Tuning a nanobody against a universal stress protein from Methylibium sp.

The nanobody covers a helical stretch of this universal stress protein and the adjoining loops, a surface of exposed hydrophobic side chains with glutamates at one end. All structures and outcomes here come from a structural model, so treat them as plausible predictions that nobody has measured.

Target sequence: MKMLVAIDGSQFTQRMLDFVVKHPEMIGSAPDITLVTAVPAIPAHAARFLDRALLKSYYDEEAEAVLAPARTAFAQAGIDVKSLPLKGHPATVISAHASSGKYDLVLMGSHGNSLLGNVVLGSVVTGVLAHCKTPVLIVR

Starting nanobody: QVQLQESGGGLVQAGGSLRLSCAASGNSFGQAILGWYRQAPGKEREFVAAIFTRGRTNYADSVKGRFTISRDNAKNTVYLQMNSLKPEDTAVYYCASLMTDYWGQGTQVTVSS

The predicted pose of the binder on its target:
């Protein structure tokens, strides 16, 4: 099974890891897992004033701050993963990558870093569901 | 939405120093990159300095070595320490959110010779 796991550094990253660990019969014994995170793009009107090396460092650092702890957590649970930073609007770039990479399943938390008491699904999830044909499993 | 409020401008002698402050509020996206622009009468608006949430900085060549941008994320405040001021630094200084292109109302800095 080829799986795309969308993460943002929230508590839902651990919940998605727990799901993968607890359901080997559904996921398979050697799943092909790619962790992705989306870093919003710096607008062109601002980017023109910033050094290109600084821009690259920003995107690398923002993505790595999310991906590195997640890679470590999966590795400690005995699960090999790939990781991939994406740049752009989260719902858009996650949906596009899920399609172009021909994934079988997209794993997402119900919410991201924002805590909204009565909200059932976060804006990234609702955006992915609206545009992505790949099956989405939402972890609560 | 980001709200930005500048303070600390004033009149100073050439060679002197001033510290500008910018109180920022709003979402973390709008505060990811904060900075300063300035505009002198009859001139185009000019980039001065920017600071990222994680502390990396970028300066215009004209102020490098004399100005220092810093931020206190706990207080949501950005500072511009301006040293070795020259008459050519005279301008209205604007705090800005580079992610949203949102600007404060500006604070006047006047450097006398």
């Amino acid at each position: 099974m080829k799986m795309l796991v969308a993460i943002d550094g929230s508590q839902f990253t651990q919940r998605m890891l727990d799901f993968v660990v607890k359901h080997p019969e559904m996921i398979g014994s050697a799943p092909d897992i790619t962790l992705v995170t989306a870093v919003p793009a710096i607008p062109a009107h601002a980017a023109r004033f910033l050094d290109r090396a600084l821009l690259k460092s920003y995107y690398d650092e923002e993505a790595e701050a999310v991906l590195a702890p997640a890679r470590t957590a999966f590795a400690q649970a005995g699960i090999d993963v790939k990781s991939l930073p994406l740049k752009g609007h989260p719902a858009t770039v996650i949906s596009a990558h899920a399609s172009s990479g021909k994934y079988d399943l997209v794993l997402m938390g119900s919410h991201g870093n924002s805590l909204l008491g009565n909200v059932v699904l976060g804006s990234v999830v609702t955006g992915v569901l609206a545009h992505c044909k790949t099956p989405v499993l939402i972890v609560r | 939405q980001v709200q930005l409020q500048e303070s600390g401008g004033g009149l100073v002698q050439a060679g002197g120093s001033l510290r500008l402050s910018c109180a920022a509020s709003g979402n973390s996206f709008g505060q990811a990159i904060l900075g300063w622009y300035r505009q002198a009468p009859g001139k185009e608006r000019e980039f001065v300095a920017a600071i990222f949430t994680r502390g990396r900085t970028n300066y215009a060549d004209s102020v490098k070595g004399r100005f220092t941008i810093s931020r206190d994320n706990a207080k949501n405040t950005v500072y511009l320490q301006m040293n070795s001021l020259k008459p050519e630094d005279t301008a209205v200084y604007y705090c800005a959110s580079l992610m949203t292109d949102y600007w404060g109302q500006g604070t006047q800095v006047t450097v006398s010779s």

Numbering runs sequentially along each chain rather than by an antibody scheme. Swaps are always in the binder, and each mutant is made from and compared with the running best, initially the starting design.

F29L/A50M changes CDR1 Phe29, which rests on target Pro40, and CDR2 Ala50, which grazes target Leu50. The mutant is predicted to bind worse. Met50 packs against that leucine, but Leu29 makes no lasting contact and binder Asn58 loses its hydrogen bond to the target Asp51 backbone. Those losses may outweigh the added packing.

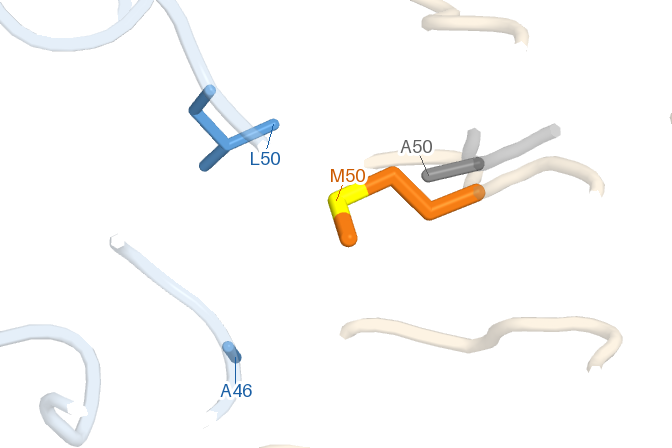
A50M beside target Ala46 and Leu50, with the old side chain gray, the new one orange and target residues blue. In every panel, a dashed line is a polar contact in that particular model; the text counts only contacts that most of the models share.

R54L/L98P replaces CDR2 Arg54, salt-bridged to target Glu62, and CDR3 Leu98, packed against target Ala46 and Leu50. This is predicted to be very harmful. The model cannot place the binder reliably, so I can only suspect that proline distorts the base of CDR3.

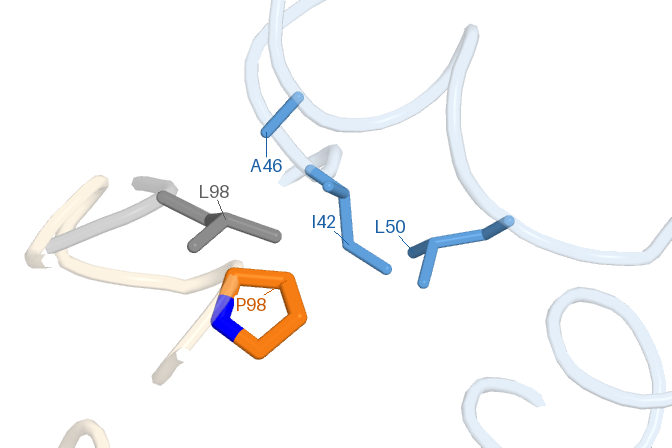
L98P near target Ile42, Ala46 and Leu50.

A50I/L98D/D101E alters Ala50 and Leu98, both next to target Leu50, plus CDR3 Asp101, which lies against target His45. The predicted effect is strongly negative, with no dependable binding geometry. Burying a carboxylate at 98 against hydrophobic residues would plausibly be costly.

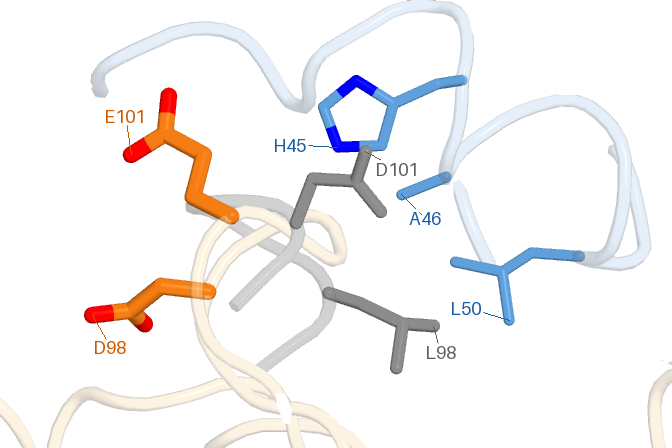
L98D/D101E overlaid on the earlier pose, with target His45, Ala46 and Leu50.

In A32I/T100Q/D101T, CDR1 Ala32 starts out brushing target Tyr58, CDR3 Thr100 has no regular partner, and Asp101 touches target His45. The swaps are predicted to be harmless, though no improvement. Ile32 packs on the tyrosine, Gln100 stays free, and Thr101 hydrogen-bonds to the histidine, suggesting that 101 need not be charged.

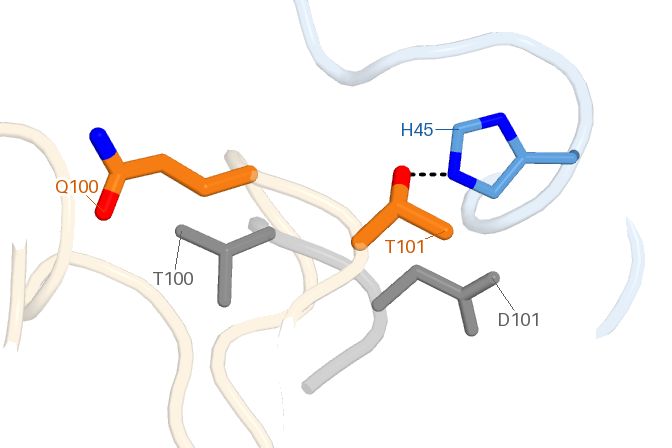
D101T/T100Q with target His45.

I33W/N58M/L98M changes CDR1 Ile33, on target Ile42, along with Leu98 and CDR2 Asn58. That asparagine hydrogen-bonds to the backbone of target Phe49 and Asp51 and packs on target Leu50 and Leu54. The mutant is predicted to bind far worse, and its placement is uncertain. Methionine cannot replace the amide's bonds, and tryptophan may be too bulky.

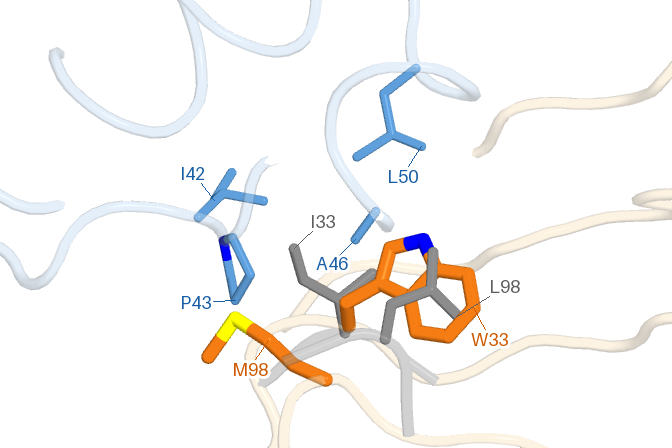
L98M/I33W overlaid on the earlier pose, with target Ile42, Pro43, Ala46 and Leu50.

T57I/M99D/D101E involves CDR2 Thr57, skimming target Leu54, CDR3 Met99, on target Ile42, and Asp101, on target His45. The predicted effect is neutral. Ile57 stays peripheral and Asp99 hardly reaches the target, while Glu101 packs on target Pro43 and His45. Extra packing by binder Ala32, Ile33 and Phe52 may offset the missing methionine.

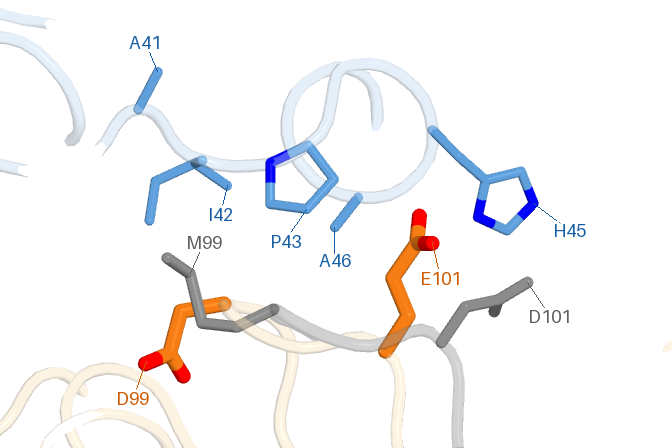
M99D/D101E near target Ile42, Pro43 and His45.

F52P/R56G/L98I changes Leu98 and two well-connected CDR2 residues. Phe52 covers target Leu50, Leu54 and Tyr58, while Arg56 lies along target Leu54 and Ser57 and salt-bridges target Glu61. The combination is predicted to be harmful, and no trustworthy pose emerges. Proline and glycine together may unsettle the loop.

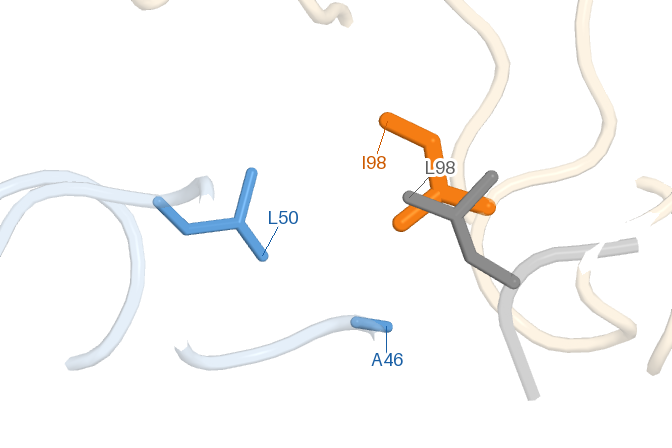
L98I beside target Ala46 and Leu50.

R56Q/N58F replaces the arginine paired with target Glu61 and the asparagine bonded to the target backbone. Binding is predicted to be worse, with no clear docking arrangement. A phenyl ring offers that backbone no hydrogen bonds, which is one possible cause.

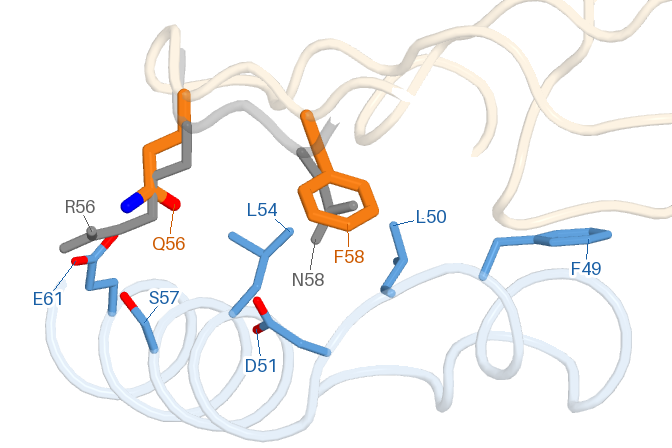
N58F/R56Q with target Phe49, Leu50, Asp51, Leu54, Ser57 and Glu61.

A50G/F52L/D101T shrinks Ala50 and Phe52, both at target Leu50, and changes Asp101 at target His45. The predicted effect is negative. Thr101 keeps the histidine and Leu52 keeps target Leu54 and Tyr58, but binder positions 50, 52 and 58 all lose target Leu50. Asn58 also drops its bond to the target Asp51 backbone, so this patch seems to loosen.

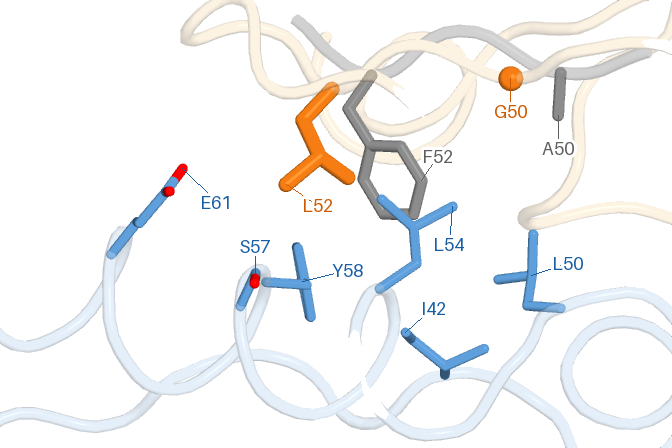
F52L/A50G near target Leu50, Leu54 and Tyr58.

F52D/R56Y exchanges the ring on target Leu50, Leu54 and Tyr58 and the arginine at target Glu61. It is predicted to bind worse, without a reliable pose. Adding a negative charge and removing a positive one probably suits this glutamate-bearing helix poorly.

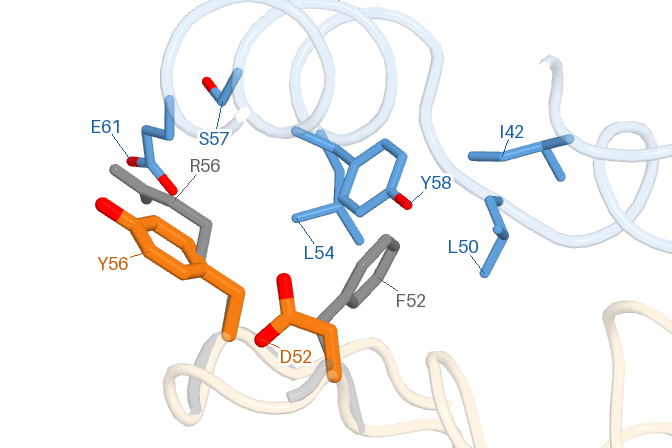
R56Y/F52D overlaid on the earlier pose, with target Leu54, Tyr58 and Glu61.

F29G/F52W/L98I alters three hydrophobic contacts: Phe29 on target Pro40, Phe52 on the target's leucines and tyrosine, and Leu98 on target Ala46 and Leu50. This is predicted to be harmful. The complex is too uncertain for its contacts to explain why.

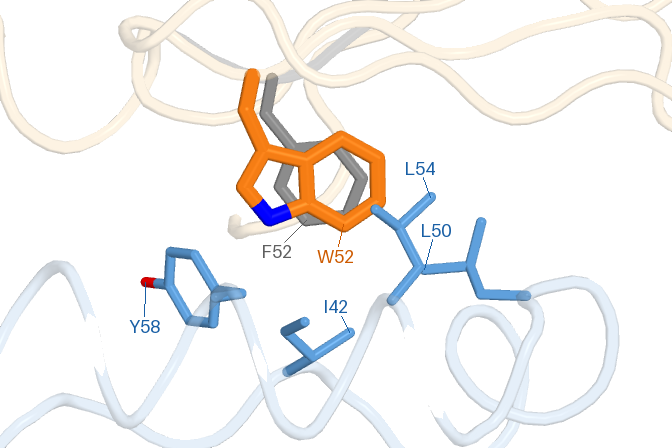
F52W with target Ile42, Leu50, Leu54 and Tyr58.

F29A/F52L/L98I works on those same three contacts, and the mutant is predicted to bind worse. Ala29 leaves target Pro40, Leu52 holds only target Leu54 and Tyr58, and Ile98 merely brushes target Ile42, Pro43 and Ala46. Thinner coverage of Pro40 and Leu50 is the likely cost.

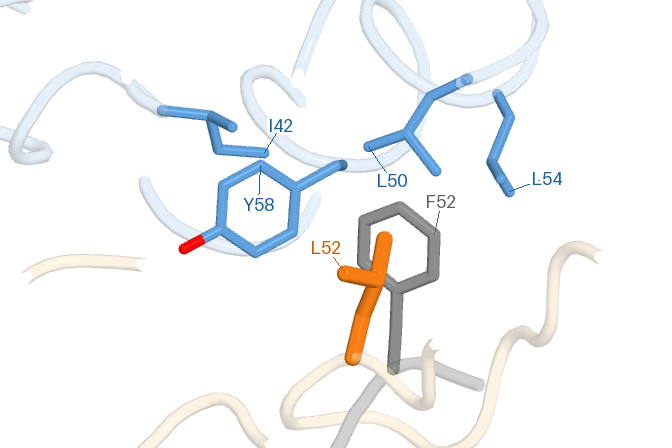
F52L with target Ile42, Leu50, Leu54 and Tyr58.

F52W/R54Y/D101S changes Phe52 on the hydrophobic patch, Arg54 at target Glu62 and Asp101 at target His45. The predicted effect is strongly negative, and the binder finds no convincing position. Two large aromatics might crowd CDR2 against the helix.

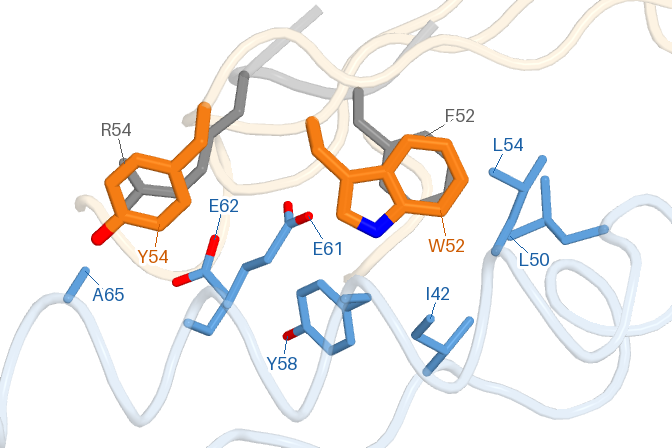
F52W/R54Y near target Leu54, Tyr58, Glu61 and Glu62.

R54Y/R56N/M99F replaces the arginines paired with target Glu62 and Glu61, plus Met99 on target Ile42. It is predicted to bind far worse. With no credible pose, I cannot separate the lost charges from the added bulk.

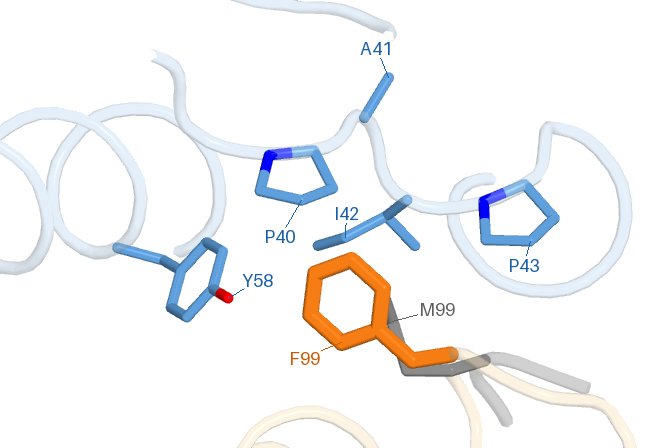
M99F near target Pro40, Ile42, Pro43 and Tyr58.

I33L/N58Q reshapes the residue on target Ile42 and lengthens the amide bonded to the backbone of target Phe49 and Asp51. The pair is predicted to be helpful and becomes the running best. Leu33 retains target Ile42, which binder Phe52 now touches too. Gln58 bonds to both the backbone and side chain of target Asp51 and packs on target Phe49, Leu50 and Leu54. Its extra reach may help, although neither swap is tested alone.

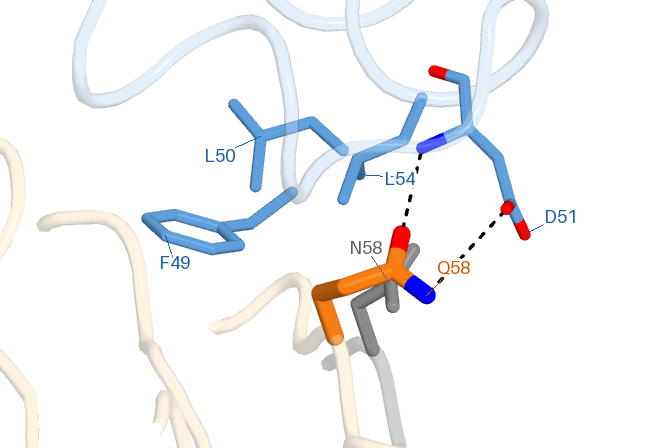
N58Q with target Phe49, Leu50, Asp51 and Leu54.

F52T/R56S/M99N replaces Phe52, now on target Ile42, Leu50, Leu54 and Tyr58, Arg56, salt-bridged to target Glu61, and Met99, on target Ile42 and Pro43. The mutant is predicted to bind better and takes over as the running best. The binder shifts: Thr52 and Ser56 both hydrogen-bond to target Glu61, Asn99 bonds to target Tyr58, and framework Phe47 reaches target Leu50. Arg54 loses its salt bridge to target Glu62. Shorter polar side chains apparently allow a different fit, and the credit belongs to the set.

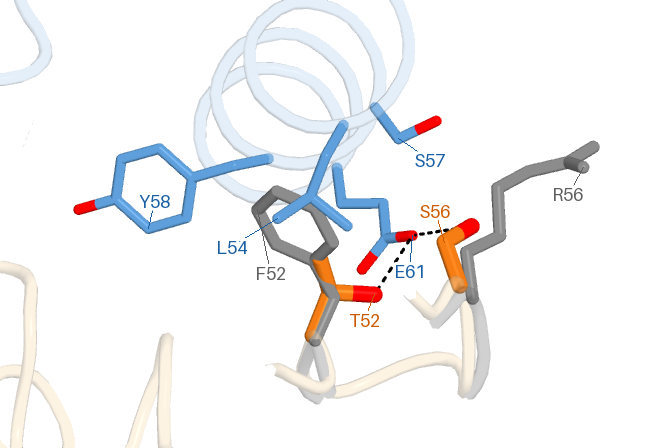
F52T/R56S with target Leu54, Ser57, Tyr58 and Glu61, the old binder overlaid on the new pose.

T52I/R54G/L98M changes Thr52, bonded to target Glu61, Arg54, which now packs on that glutamate and bonds to it through the backbone, and Leu98, on target Leu50. These swaps are predicted to be harmless but bring no gain, so they are not kept. Ile52 trades its hydrogen bond for packing, Gly54 preserves the backbone bond, and Met98 touches target Ala46 and Leu50. The arginine side chain looks dispensable in this pose.

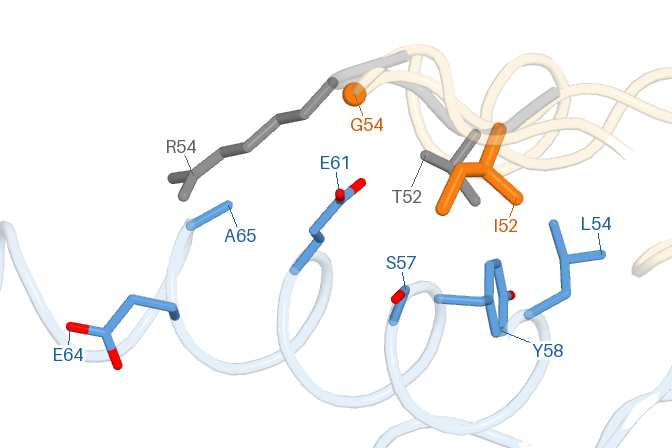
T52I/R54G near target Leu54, Ser57, Tyr58 and Glu61.

A32H/T52N/Q58V alters Ala32, now against target Glu62, Thr52, on target Leu54, Tyr58 and Glu61, and Gln58, bonded to the backbone of target Phe49 and Asp51. This is predicted to be very harmful. His32 gains a bond to target Glu62, but Asn52 scarcely meets the helix, Val58 only packs, and binder Phe29 leaves target Pro40. Weakening the contacts at both 52 and 58 probably costs more than the histidine adds.

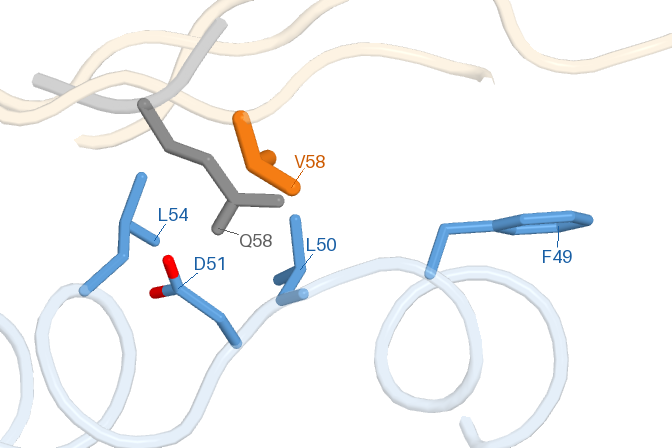
Q58V with target Phe49, Leu50, Asp51 and Leu54.

The best design overall carries I33L/F52T/R56S/N58Q/M99N. It is predicted to bind far better than the start, with a confidently modelled interface.

Final sequence: QVQLQESGGGLVQAGGSLRLSCAASGNSFGQALLGWYRQAPGKEREFVAAITTRGSTQYADSVKGRFTISRDNAKNTVYLQMNSLKPEDTAVYYCASLNTDYWGQGTQVTVSS

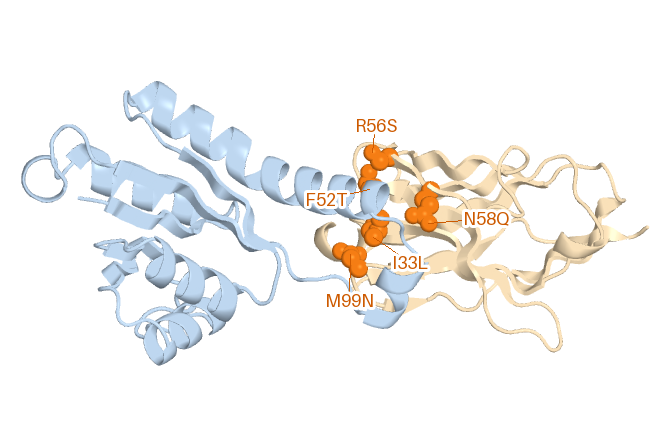
The final complex, with the target pale blue, the binder pale orange and the changed side chains as orange spheres.

For this target, the predictions favor hydrophobic cover from binder Phe29 on target Pro40, Leu33 on target Ile42 and Tyr58, and Tyr37, Phe47 and Leu98 over target Phe49 and Leu50. They favor an amide at binder position 58 that bonds to the target backbone, with glutamine in the best design. Along the helix, they favor short polar residues introduced together: Thr52 and Ser56 at target Glu61 and Asn99 at target Tyr58, supported by binder Thr53 at target Glu62. Binder position 101, beside target His45, tolerates aspartate, glutamate or threonine.

The predictions argue against shrinking binder Phe29, losing the amide at 58, putting proline or aspartate at 98, or adding large aromatics at 33, 54 or 56 or tryptophan at 52. Each of these appears only alongside other swaps, so they are warnings about combinations more than verdicts on single residues.